# A minibinder for a TubC docking domain protein

The target is a TubC N-terminal docking domain-containing protein from Bacillaceae. Its site spans a sheet of strands, a neighbouring helix and several loops, and the binder is a helical chain of 87 residues.

Target sequence: MRAYKYIQAAEGTGCILEAEGEYIRVMNIDSLPSSLKEKIKENKRIILDALYRDNQAKDSGFIIGVPGELYFCSLNKSRTIYIEQMGERWEVYRETFINGRFSSKNIRLICVDSSFKHVLLKAKGYVDYWQRVYK

Starting binder: EADLEELKRRFEEEFKGDPELYQMFNAIFRLAEMLEEADKNPKRISKEEREKLKRKLEVIAERAARIFPDEEGLAELLRLIFQLVFQ

All structures and outcomes here are model predictions, untested by experiment. Every mutation is in the binder, and each variant is built on and compared with the running best, initially the starting design.

## Binder helix 3 and the target's helix

Binder V59 rests against target Y4, Q8 and V66, so does V59L make binding worse or better? Worse, the model predicts. Leucine keeps Y4 and V66 but loses Q8, and binder R66 loses its salt bridge to target E11. The longer side chain may shift the helix.

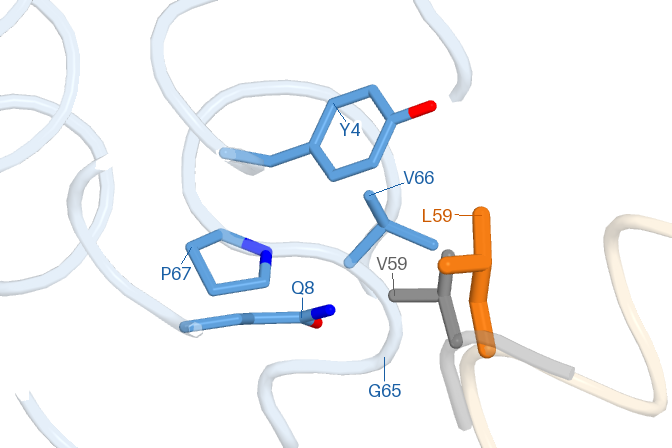
V59L beside target Y4, Q8 and V66, with the old side chain gray, the new one orange and target residues blue. Dashes in these pictures mark polar contacts in a single prediction; the text goes by what most predictions agree on, which may be fewer bonds.

Does R63Y weaken the binder, given that the arginine pairs with target E11 and both touches I64 and hydrogen-bonds to its backbone? Yes, it is predicted to be far weaker, with no reliable placement on the target. Tyrosine lacks the charge and flexibility that probably let arginine serve both partners.

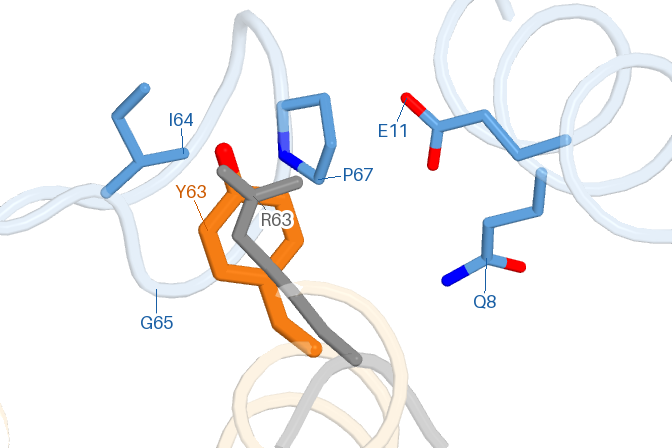
R63Y near target E11 and I64.

## Binder helix 2 and the target's sheet

Is A27N, which replaces an alanine lying against target F72, better, worse or the same? Far worse, by prediction, and the binding position becomes uncertain. A larger, polar group probably fits badly against this aromatic ring.

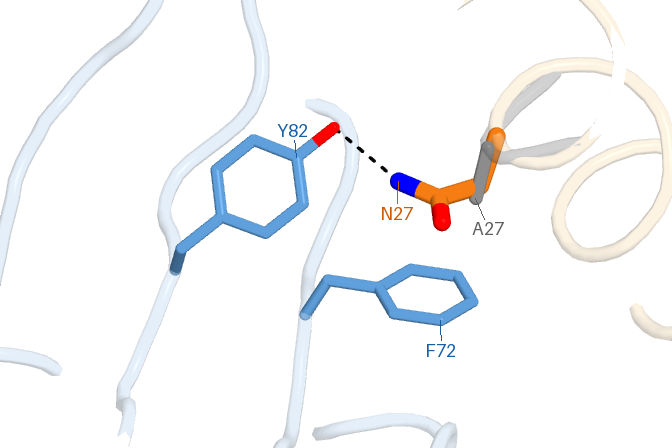
A27N near target F72 and Y82.

Binder Q23 touches target I63 and S74 and hydrogen-bonds to the S74 backbone, so which way does Q23N move binding? Sharply down, the model suggests, and no dependable complex emerges. The amide survives, but on a shorter stem it may be wrongly placed for that bond.

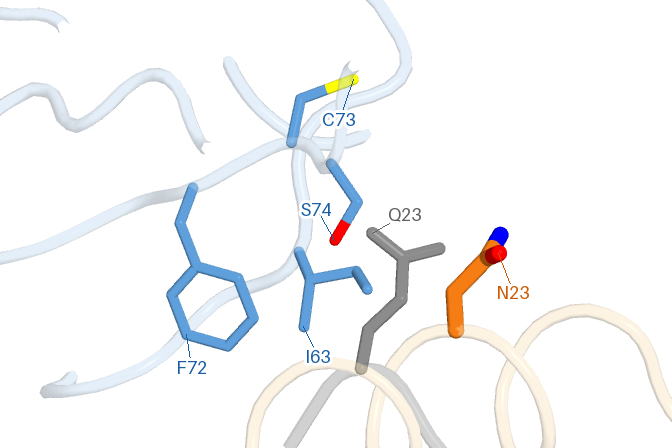
Q23N near target I63 and S74.

Does Q23L/R66E weaken binding, when it replaces that glutamine and an arginine paired with target E11? Yes, greatly, in a prediction that cannot settle the binder's position. Leucine offers no side-chain hydrogen bond and glutamate may repel E11, so either could be responsible.

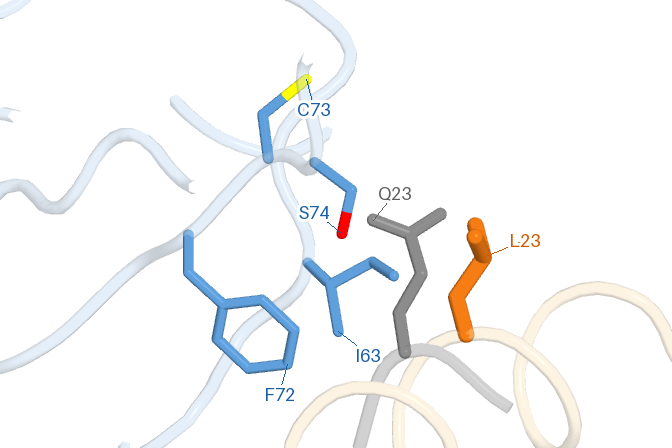
Q23L near target I63 and S74.

How does Q23M, at the same contact with target I63 and S74, compare with the running best? It is predicted to be far worse. Methionine adds contacts with target F72 and C73 but loses the bond to the S74 backbone, which seems to matter more than extra packing.

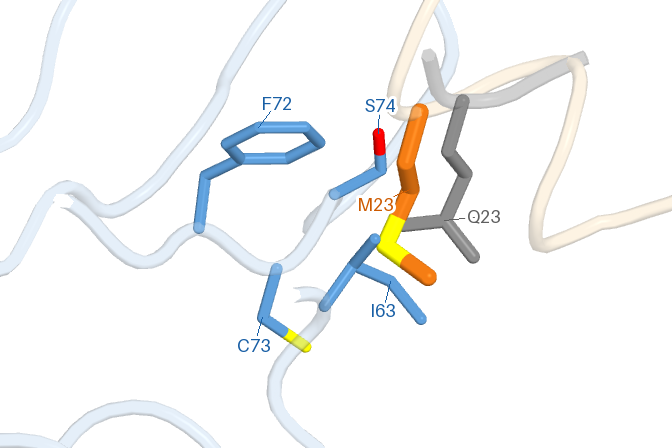
Q23M beside target I63, F72, C73 and S74.

## Across binder helices 2 and 3

Does V59T, replacing the valine against target Y4, Q8 and V66, help or hurt? It is expected to hurt. Threonine keeps Y4 and V66 but trades packing on Q8 for a backbone hydrogen bond. Its shape resembles valine's, so its polarity is the likely cost.

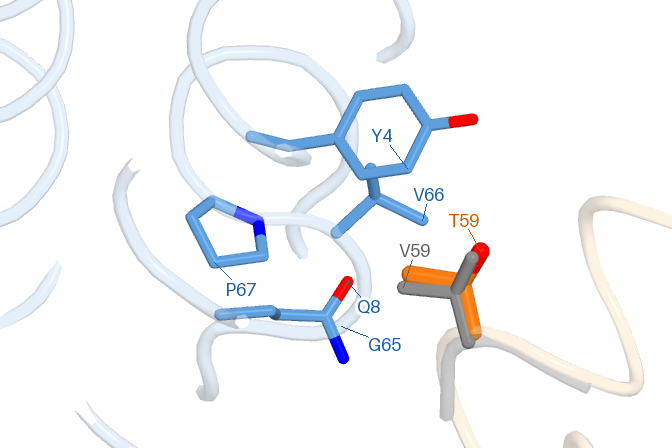
V59T beside target Y4, Q8 and V66.

Is Y22F/E37D/V59I a weaker binder, given that it alters that valine and two residues grazing target K77 and F102? Yes, weaker in the model. I59 also stops packing on target Q8, and F22 has no lasting contact. D37 reaches target R101 and F102, but binder R30 loses its salt bridge to target E95. No single mutation can be blamed.

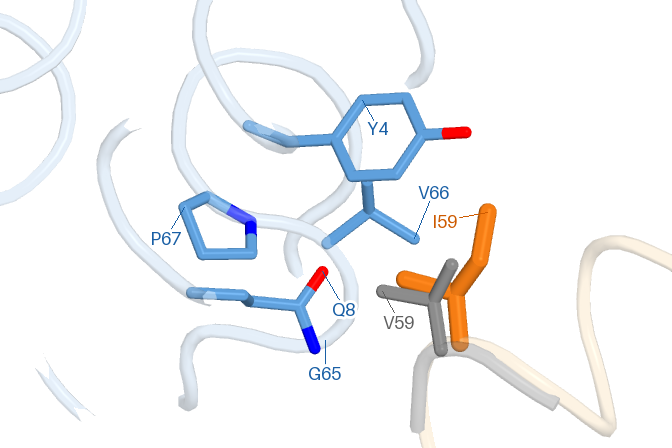
V59I beside target Y4, Q8 and V66.

Where does A27G/R66E stand, with changes at the contacts to target F72 and E11? Far below the running best, by prediction, with no trustworthy binding position. Glycine removes the methyl group and may loosen the helix, while glutamate brings like charges together.

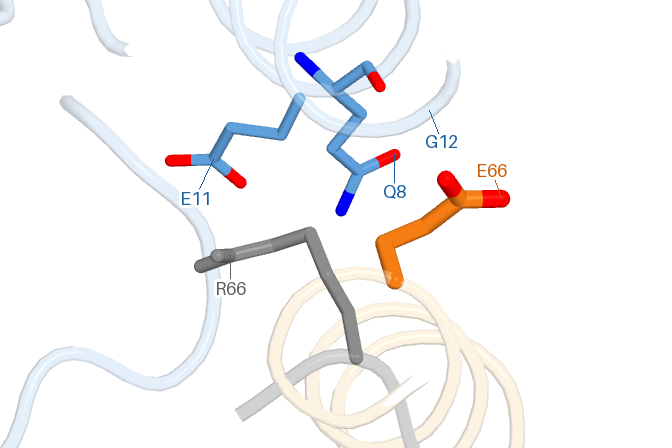
R66E near target Q8 and E11.

Binder Q23 bonds to target S74, N26 brushes it and A27 meets target F72, so is Q23L/N26Y/A27Y worse or better? Far worse, the model says. L23 loses the hydrogen bond, Y26 reaches target F97 and F102, and Y27 leaves F72 for L70 and Y82. The new bulk may unseat the helix.

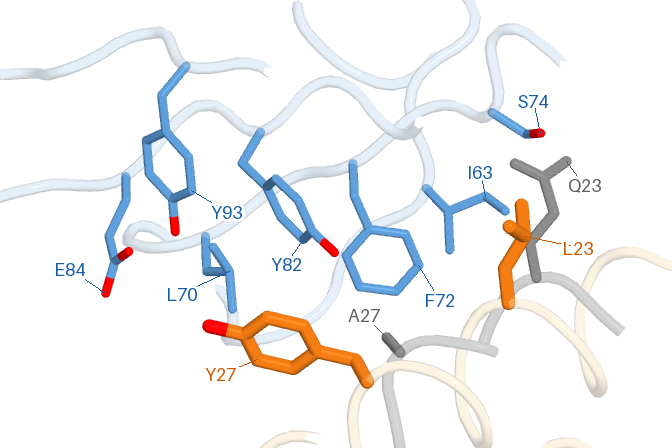
Q23L and A27Y among target I63, L70, F72, S74 and Y82.

Does L31F, at a leucine with no consistent target contact, weaken binding? No, it is predicted to strengthen it, and this variant becomes the running best. The ring reaches target L70, probably burying more hydrophobic surface, although binder E33 loses touch with target F97 and G100.

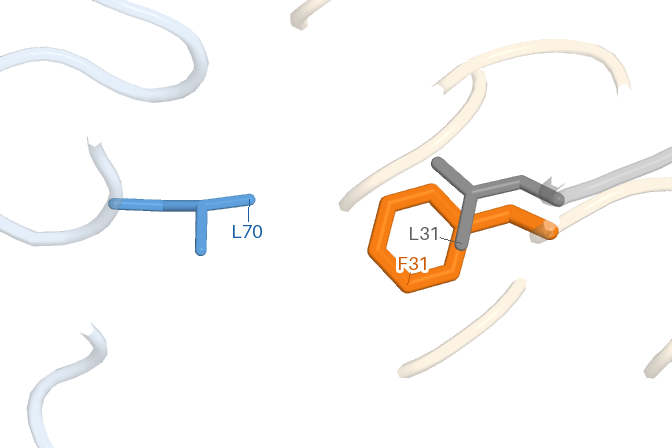
L31F beside target L70.

Is A27Y/K56V/R63A better, worse or the same, given that the old residues touch target F72, pair with E84 and pair with E11, respectively? Far worse, by prediction, and the model cannot place it reliably. Two lost salt bridges and crowding at binder position 27 could all contribute.

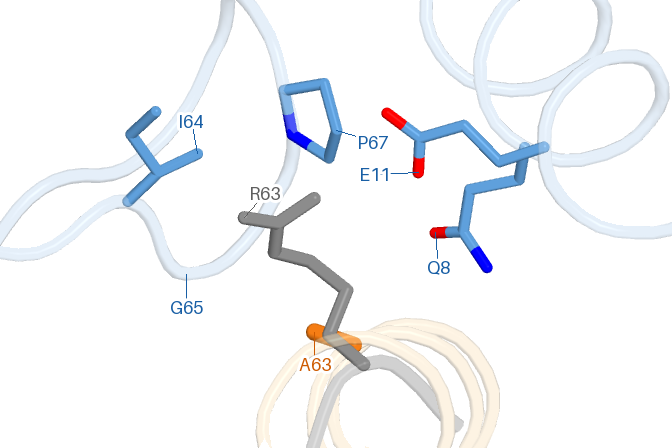
R63A near target E11 and I64, with the variant laid onto the earlier design's pose.

What does A27Y/R66S do to binding, when the alanine meets target F72 and the arginine pairs with E11? It is expected to weaken it greatly, again leaving no clear placement. Tyrosine may be too large, and serine cannot replace the positive charge.

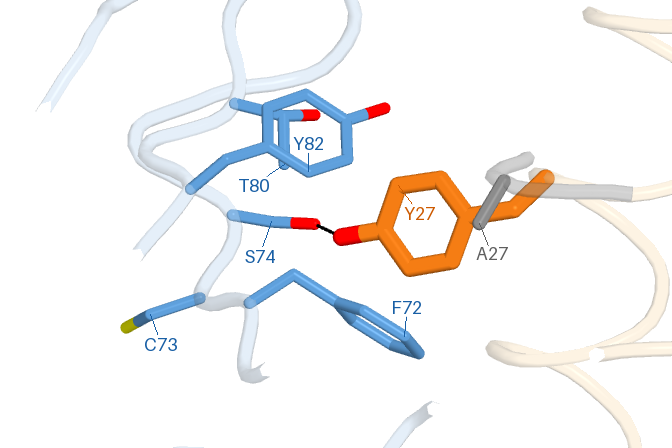
A27Y near target F72 and Y82.

Binder R55 sits near the like-charged target R2, and binder R63 holds target E11, I64 and P67, so does R55E/R63M weaken binding? Yes, the model expects so. E55 pairs with R2 and hydrogen-bonds to target Y4, but M63 keeps only P67. The loss at position 63 probably outweighs the gain.

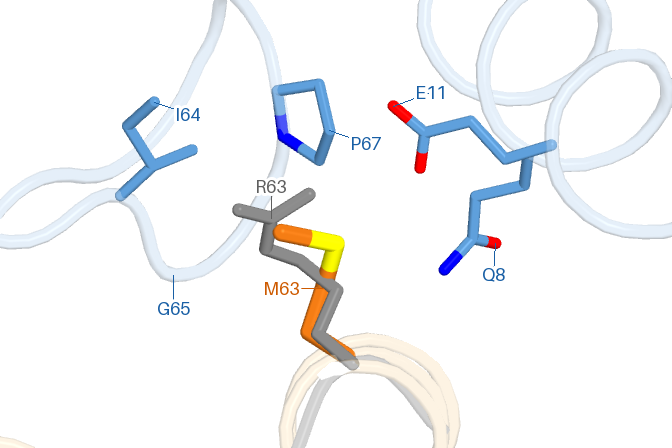
R63M near target E11, I64 and P67.

## Binder helices 1 and 2, the sheet and its loops

Binder K8 skims target F97 and G100, Q23 bonds to target S74, and E33 meets target R101 and F102, so how does K8R/Q23S/E33D compare? Better, by prediction, and it becomes the running best. R8 lies against F97, and D33 pairs with target K105. S23 bonds to both the backbone and side chain of S74, which binder N26 now also engages. This polar network may help, though the three mutations are not tried separately.

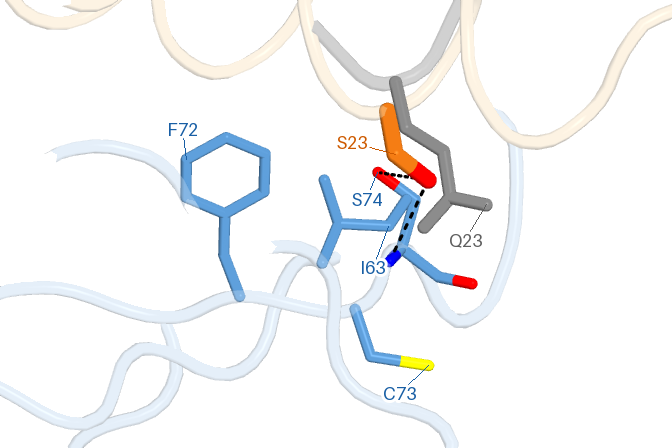
Q23S beside target F72 and S74.

Does F29K/E36D/R66A help or hurt, when F29 grazes target F97, E36 has no regular partner and R66 holds target E11? It hurts greatly, in the model. K29 bonds to the target G100 backbone and D36 pairs with target R101, but A66 loses E11 and binder R8 leaves F97. The missing arginine is a plausible cause, though not an isolated one.

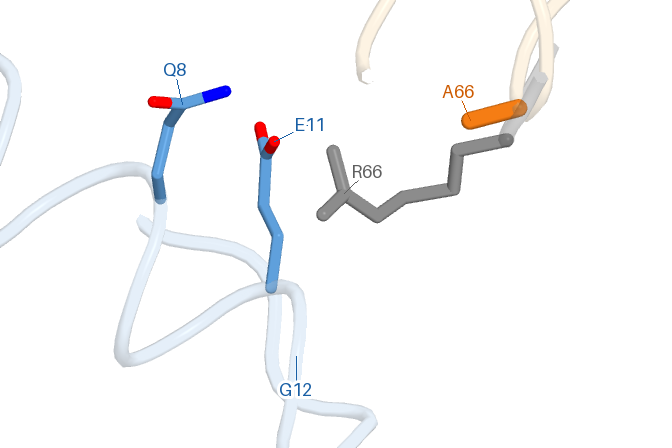
R66A near target Q8 and E11.

Does E12D/M34R, at two residues now lacking stable target contacts, make a weaker binder? No, a stronger one is predicted, and it becomes the running best. D12 meets target K77, while R34 pairs with target E84 and hydrogen-bonds to Y93. Binder L4 and E5 also gain contacts on the target loop carrying R101 and F102. Either mutation may account for the gain.

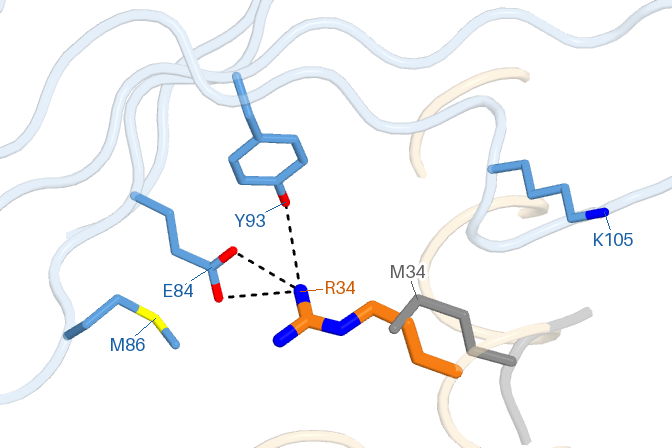
M34R beside target E84 and Y93.

Is N26Q better, worse or the same, given that the asparagine hydrogen-bonds to target S74, T80, K77 and Y82? Worse, the model predicts. Glutamine keeps only the bond to the K77 backbone, so one extra carbon probably pushes the amide out of register.

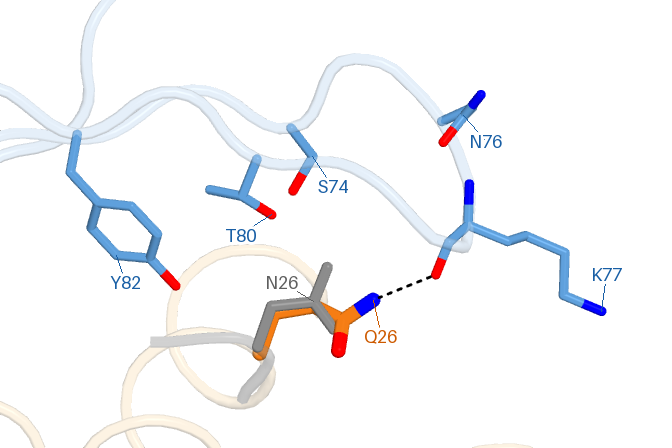
N26Q among target S74, K77, T80 and Y82.

Binder A27 lies against target F72 and Y82, E37 has no steady partner and K52 is near target R2, so is A27M/E37D/K52R worse or better? Far worse, by prediction. M27 adds target L70, D37 and R52 make no lasting contacts, and binder E5 and R9 lose hydrogen bonds to the target loop. Methionine may wedge the surfaces apart, though its effect is not isolated.

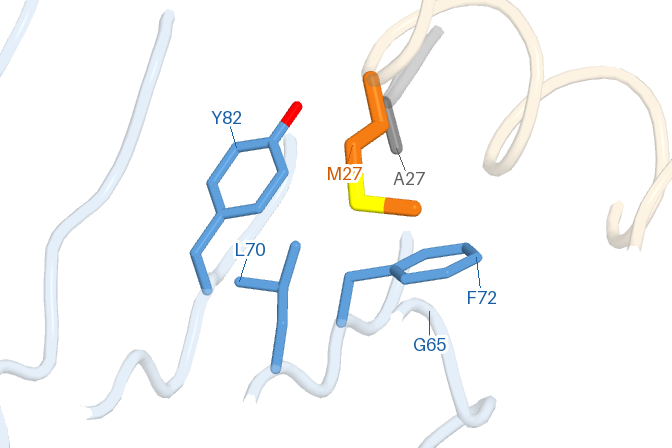
A27M beside target L70, F72 and Y82.

## The interface as a whole

The best design overall carries K8R/E12D/Q23S/L31F/E33D/M34R. It is predicted to bind far better than the starting design, with a confidently modelled interface.

Final binder: EADLEELRRRFDEEFKGDPELYSMFNAIFRFADRLEEADKNPKRISKEEREKLKRKLEVIAERAARIFPDEEGLAELLRLIFQLVFQ

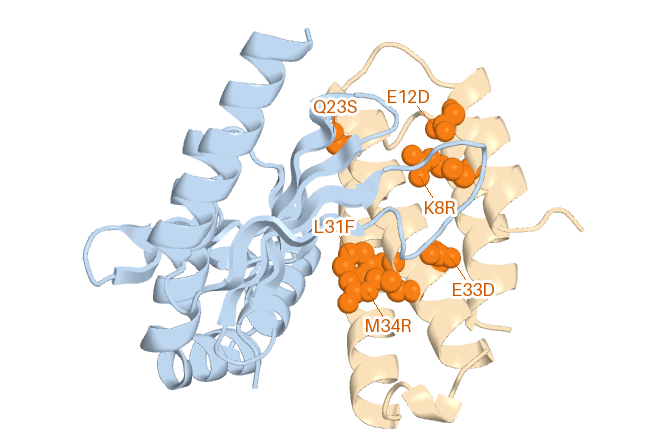
The final complex, with the target pale blue, the binder pale orange and side chains that differ from the start shown as orange spheres.

On the target's sheet, the predictions favor alanine at binder position 27 against target F72 and Y82, and phenylalanine at 31 against target L70. Beside these, they favor precisely placed hydrogen bonds: serine at 23 for target S74, and asparagine at 26 for target S74, T80 and K77.

Near the target's helix, they favor valine at binder position 59 and arginines at 63 and 66 facing target E11. Positive side chains at binder positions 34 and 56 complement target E84, while binder E5, R8, R9 and D12 engage the target's loops. Several of these preferences rest only on combined mutations.

The predictions argue against resizing binder A27 or V59, making either polar, lengthening N26, putting asparagine or a hydrophobic residue at 23, or removing the positive charges that face target E11. Extra contacts elsewhere do not appear to repay those losses.